A lone phenylalanine sits among the aliphatic side chains of a strand-and-helix surface on starch synthase from Clostridium perfringens, and this surface is the site for a 71-residue minibinder. All structures and binding effects described here are computed estimates that experiments would have to confirm.

Target: MIKVLFATSEANPFIKTGGLGDVMGALPKELKRKGIDARVILPKYSAIKGELLDKLNFKKWFMVPVGWRNQYCGVYQCEYDEVIYYLLDSEFYFHRNGLYGEGDDGERFAFFDRAVLETLKEIDWCPDIIHCNDWQTGMIPVLHKLEYSKDPFYKDIKTVTSIHNLLFQGNFSADILPELFGYDYEPVRNGSLEFYGGMSFMKEL

Starting binder: MVTIFLNSPNDDDPDHYYLIVQSDDDSDEGKRRLILRQLIPFLQIIMEALGIDPNDPEMQGLIQEAKDALQ

In silico complex, binder last:
Amino acid sequence: MIKVLFATSEANPFIKTGGLGDVMGALPKELKRKGIDARVILPKYSAIKGELLDKLNFKKWFMVPVGWRNQYCGVYQCEYDEVIYYLLDSEFYFHRNGLYGEGDDGERFAFFDRAVLETLKEIDWCPDIIHCNDWQTGMIPVLHKLEYSKDPFYKDIKTVTSIHNLLFQGNFSADILPELFGYDYEPVRNGSLEFYGGMSFMKEL
Amino acid sequence: MVTIFLNSPNDDDPDHYYLIVQSDDDSDEGKRRLILRQLIPFLQIIMEALGIDPNDPEMQGLIQEAKDALQ
Repeated sequence: MIKVLFATSEANPFIKTGGLGDVMGALPKELKRKGIDARVILPKYSAIKGELLDKLNFKKWFMVPVGWRNQYCGVYQCEYDEVIYYLLDSEFYFHRNGLYGEGDDGERFAFFDRAVLETLKEIDWCPDIIHCNDWQTGMIPVLHKLEYSKDPFYKDIKTVTSIHNLLFQGNFSADILPELFGYDYEPVRNGSLEFYGGMSFMKEL
Repeated sequence: MVTIFLNSPNDDDPDHYYLIVQSDDDSDEGKRRLILRQLIPFLQIIMEALGIDPNDPEMQGLIQEAKDALQ
């Protein structure tokens, strides 16, 4: 059975601010219907409200190093529409006023990205693919390549980065793609940004 | 309009794929189309990333089911 983890900063039915939350509330369910073990992982924001919180089951906790800090992460689990959801709890990082816009957003989501990878071993479940969404989960592929791929548990994981609001989130410059994807400019310069053989910008049309 | 780009890994990061998704339609119908239209390229990424035969009957059946849902 193919195993996919969707790592995201927002997902229906728990919380959304835009299209990312809508996609993460629907696409995993469509894959599950097709016999793929699709699961979702997102932060347990204090802004999440509603009866779904009562369905969360605490599973495990561990500590996550982030720079000089060492911060608590609690793993909560539920099932909704046959999809398993993991909510990662850190009051220090996610008990804030809303989802984004804090001065330490970079650190908050660096914590989340490492906590996602740590969670997999803690729950003894290794996906074939981690589907990372927007900049908030952009460190997962980097952490995997540089650190976690050396461990046999993580070695065979493939990562996918989806950008849902490229033009809406920012500057339209070559510098943004390396920062968002964690790569240098080489793919752009050597012409590997073909539709199937490379990455391309939306300006083609 | 829904625009989707697939990207294969380069030599520097062979285990990483890109999927760029964009829509300019925030209506309920636009959101539904976005979800359905993403499914096909994501199934294709799954096949490529996991070394599944492009002609695998089970995967092609899933892709065709997704195409049929789009009408």

The binder's second strand pairs with the target's backbone from T159 to I163. Its first helix lays L39, F42 and I46 across a hydrophobic patch, with F42 meeting that phenylalanine, target F6. Each mutant is made from the best design so far.

The first mutant is N10H/Q22N. Binder N10, in a loop, has no stable target contact, and Q22, on the second strand, grazes target H164. The prediction is essentially unchanged, so the starting design stays. H10 and N22 only brush target E194 and L166, respectively, apparently too lightly to matter.

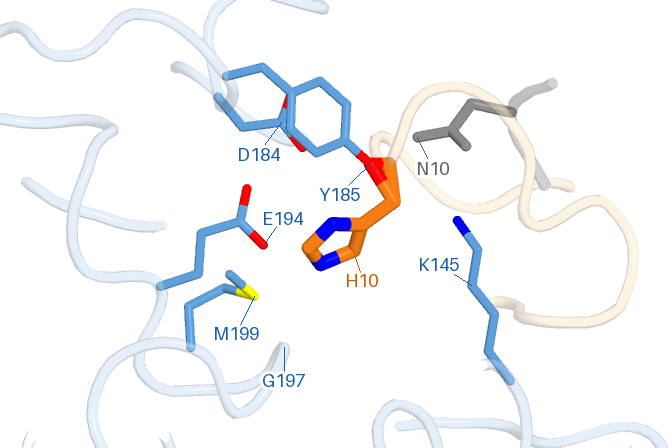
N10H near target E194, with the old binder overlaid on the new pose, the old side chain gray, the new one orange and target residues blue. Only one of the repeated predictions is pictured each time, with dashes for its possible hydrogen bonds; a bond that most other predictions lack is treated as absent in the text.

In D15Y/L62I, loop residue D15 starts out salt-bridged to target K158, while L62, on the second helix, rests against target K34. This mutant comes out behind in the prediction. Both replacements keep those neighbors, but the salt bridge disappears. Losing the charge pair may be the cost, though neither mutation is tested alone.

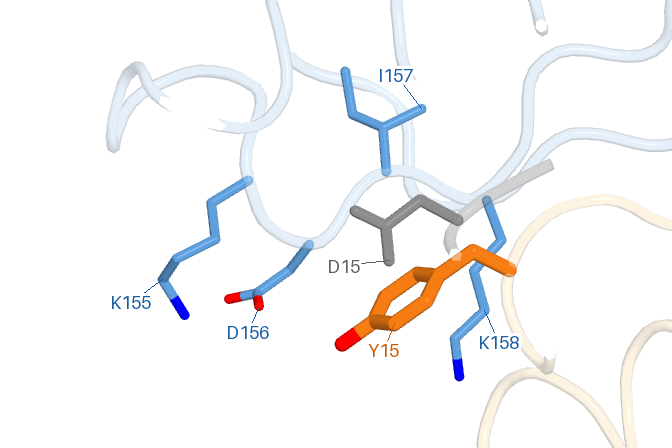
D15Y beside target I157 and K158.

M1G/S8G changes two loop residues that have no lasting contact with the target. It is computed to be favorable and becomes the best design so far. The glycines make no steady contact either, but the pose shifts: binder V21 gains a backbone hydrogen bond with target N165, and binder F42 reaches target I129. Added flexibility may let the binder settle differently.

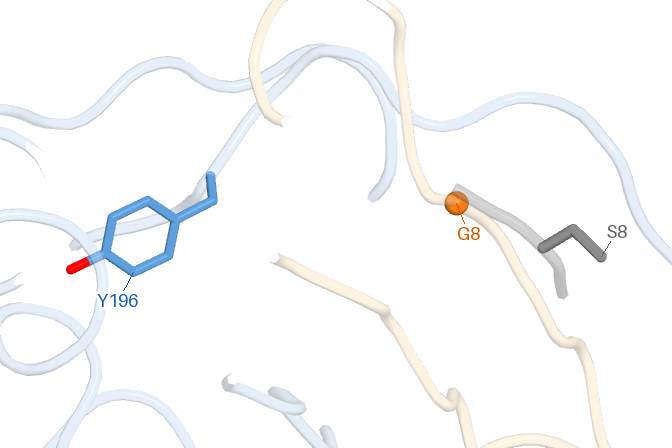
S8G with target Y196.

Next comes Q22W/I40L. Binder Q22 now lies against target N165, while I40, on the first helix, has no steady partner. The pair falls far behind in the prediction. W22 contacts target L166, F172 and L205, but binder F42 loses target I129. The bulky ring may win its contacts by disturbing the fit elsewhere.

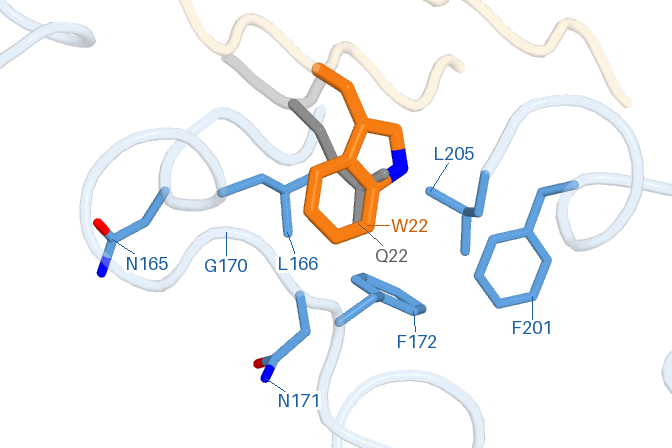
Q22W among target N165, L166, F172 and L205.

F5Y/R37H alters first-strand F5, which skims target K203, and first-helix R37, which holds no target contact. The mutant comes out ahead in the prediction, and both mutations are carried forward. Y5 rests against target L177. That packing could explain the gain, although a contribution from H37 cannot be excluded.

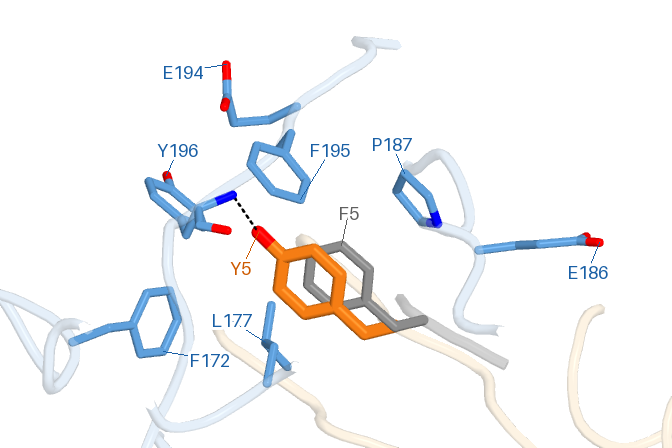
F5Y near target F172, L177 and F195.

L39Y replaces a first-helix leucine nestled against target L27, L31 and K34. The mutation is computed to be strongly unfavorable. Y39 retains L27 and L31, but the pose moves and binder S23 loses its backbone pairing with target N165 and L167. Tyrosine is probably too large for this spot.

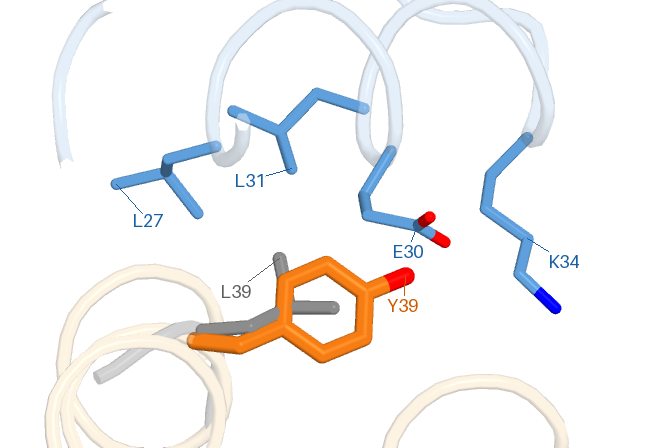
L39Y with target L27, E30, L31 and K34.

N7Q/L39Q changes the same leucine together with first-strand N7, which touches target Y185. The prediction puts it far behind. Q7 lies against target Y183 and F195, while Q39 leaves the target leucines to contact E30 and hydrogen-bond with K34. Lost hydrophobic packing is a likely contributor.

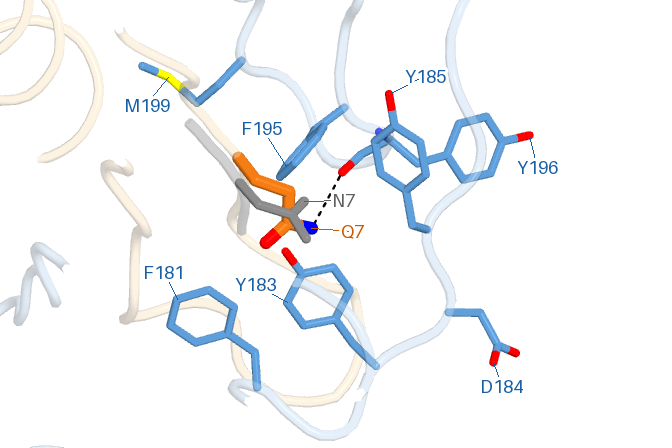
N7Q near target Y183, Y185 and F195.

L39Q alone isolates the change at the leucine facing target L27, L31 and K34. It is computed to be unfavorable. Q39 again bonds to K34, and binder I35 and Q38 lose touch with target L27. A hydrogen bond seems a poor trade for nonpolar packing here, and the double mutant's larger loss suggests that N7Q adds a cost in that combination.

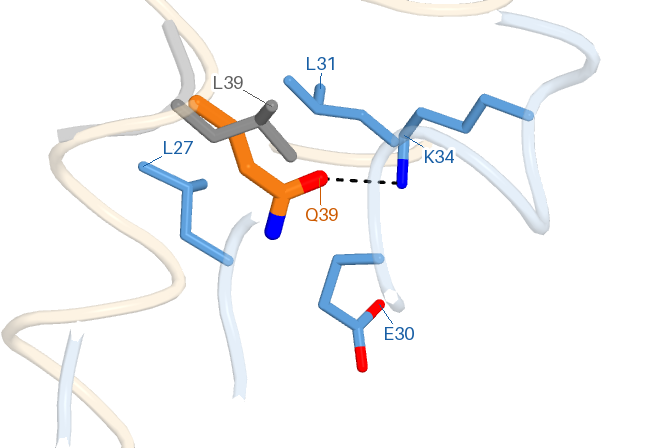
L39Q with target L27, E30, L31 and K34.

I35T/I46L alters two first-helix isoleucines: I35 touches target V23, A26 and L27, and I46 touches target I2 and I129. This mutant comes out far behind in the prediction. T35 loses V23, L46 keeps its partners, and backbone pairing with target N165 breaks. Either threonine's polarity or leucine's different shape could be unseating the helix.

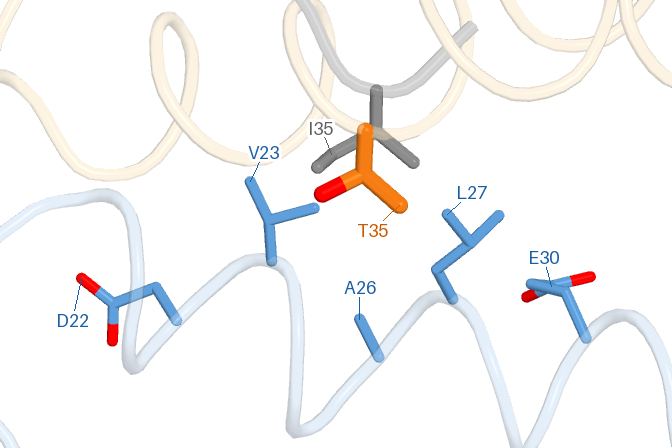
I35T beside target V23, A26 and L27.

H16R replaces a second-strand histidine that contacts target P141 and V160 and hydrogen-bonds with target T159 and T161. The mutation is computed to be about neutral and is not kept. R16 retains only P141, so the histidine's bonds appear dispensable, or are offset by gains such as binder F42 meeting target V160.

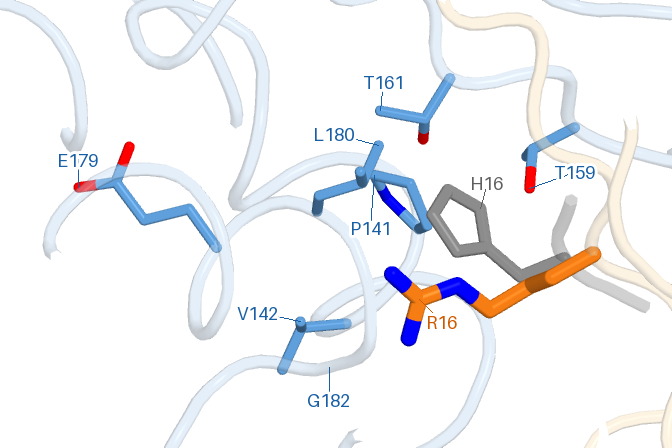
H16R near target P141, T159 and T161.

V21P/L39Y pairs a change at V21, whose backbone bonds to target I163 and N165, with another at the leucine facing target L27, L31 and K34. The computed effect is strongly unfavorable. P21 loses those bonds, as might be expected of a residue that lacks an amide hydrogen and fits strands poorly. Y39, here against target L27, E30 and L31, is already costly alone, so proline's share is uncertain.

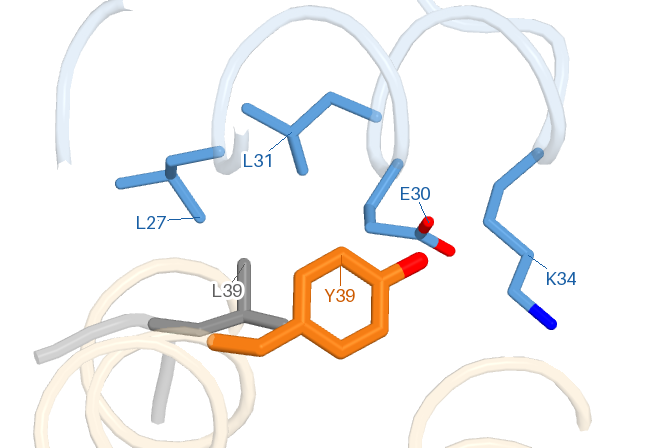
L39Y in the double mutant, with target L27, E30, L31 and K34.

Q38N shortens a first-helix side chain that leans on target L27. It comes out ahead in the prediction, giving a new best design so far. N38 only skirts target V23, L27, S162 and H164. In the shifted pose, binder I20 and Q22 engage target I163, while binder L19 trades its bond to I163 for one to target S162. The shorter side chain may give the strand room to resettle.

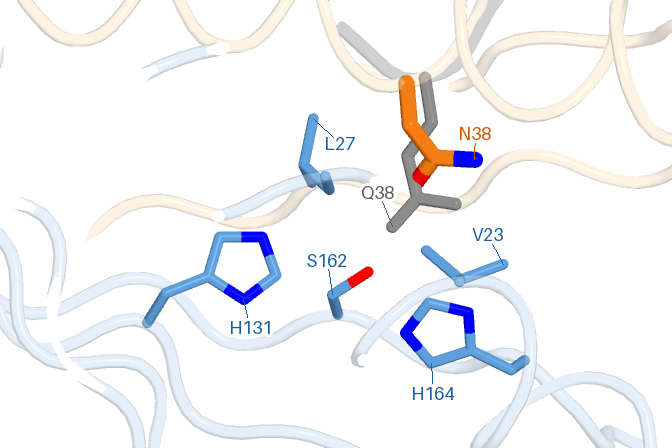
Q38N among target V23, L27, S162 and H164.

N7F/N38R replaces that lightly touching N38 along with N7, which now lacks a steady partner. The pair is computed to be highly unfavorable. F7 meets target L177 and F181, and R38 contacts target V23 and hydrogen-bonds with target H164, but binder Q22 loses its bond to target I163. Arginine may crowd a space that suits a short residue.

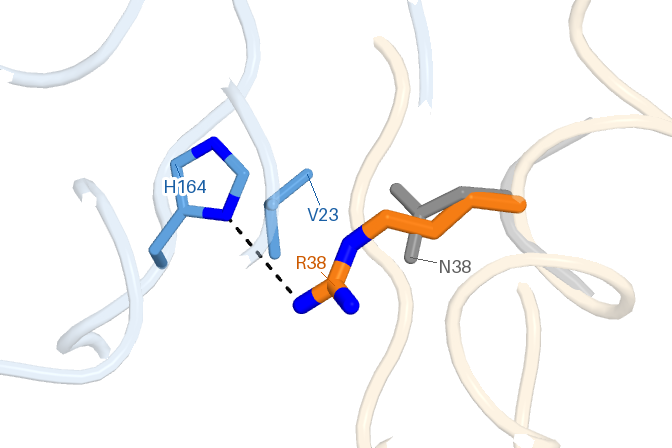
N38R beside target V23 and H164, with the old binder overlaid on the new pose.

In D12G/Q22N, loop residue D12 begins with a backbone hydrogen bond to target K145, while Q22 bonds to the backbone of target I163 and touches target L166. The mutant comes out behind in the prediction. G12 hardly reaches K145, and N22 keeps L166 but loses the bond. Q22N was part of a neutral pair before that bond existed, so its effect may depend on the pose, or D12G may be responsible.

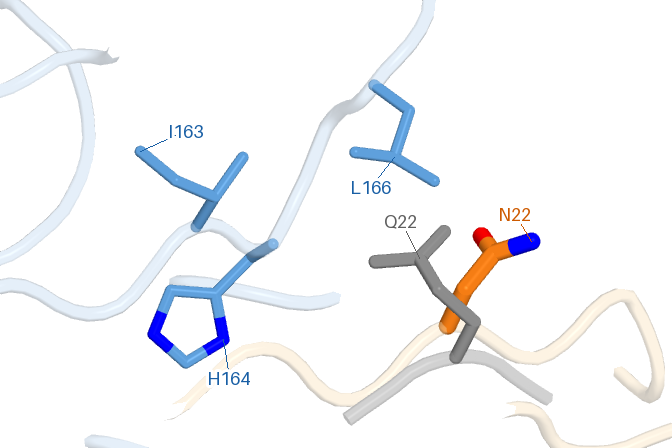
Q22N with target I163, H164 and L166.

N7Y/H16V changes the unengaged N7 and the histidine bonded to target T159 and T161. It is computed to be unfavorable. Y7 just grazes target Y185, and V16 makes only faint contact with target P141 and T159. Since H16R gives up the same hydrogen bonds without penalty, their loss alone does not explain this result.

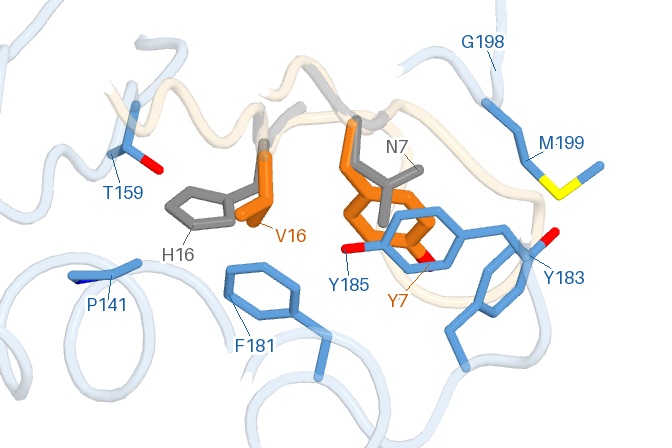
H16V and N7Y near target P141, T159 and Y185, with the old binder overlaid on the new pose.

The best design overall carries M1G/F5Y/S8G/R37H/Q38N. It comes out far ahead of the start in the prediction, with a confidently modelled interface.

Final binder: GVTIYLNGPNDDDPDHYYLIVQSDDDSDEGKRRLILHNLIPFLQIIMEALGIDPNDPEMQGLIQEAKDALQ

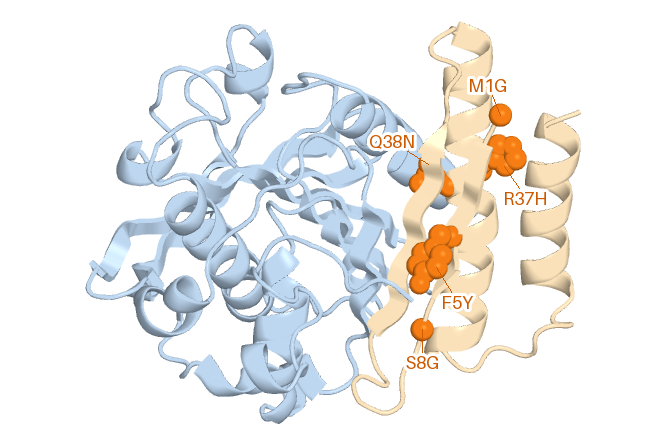
The final complex, with the target pale blue, the binder pale orange and the mutated side chains as orange spheres.

Against this target, the predictions favor a nonpolar helix face beside a paired strand. Binder I35 covers target V23 and A26, binder L39 sits on target L27 and L31, binder F42 fills the patch around target F6, and binder I46 and L50 cover target I2 and I129. Position 39 has the clearest evidence, with leucine preferred over both tyrosine and glutamine. Next to it, position 38 does best with a short asparagine.

Binder residues 15 to 22 hydrogen-bond along target T159 to I163, and the favored design keeps glutamine at 22, with acidic D15 and E65 facing target K158 and K34. Its Y5 ends up against target M202 and bonded to the backbone of target L205. The predictions argue against polar replacements on the helix's hydrophobic face and, less certainly because the mutations come in pairs, against proline in the strand or larger residues at 7, 22 and 38, even when these add contacts.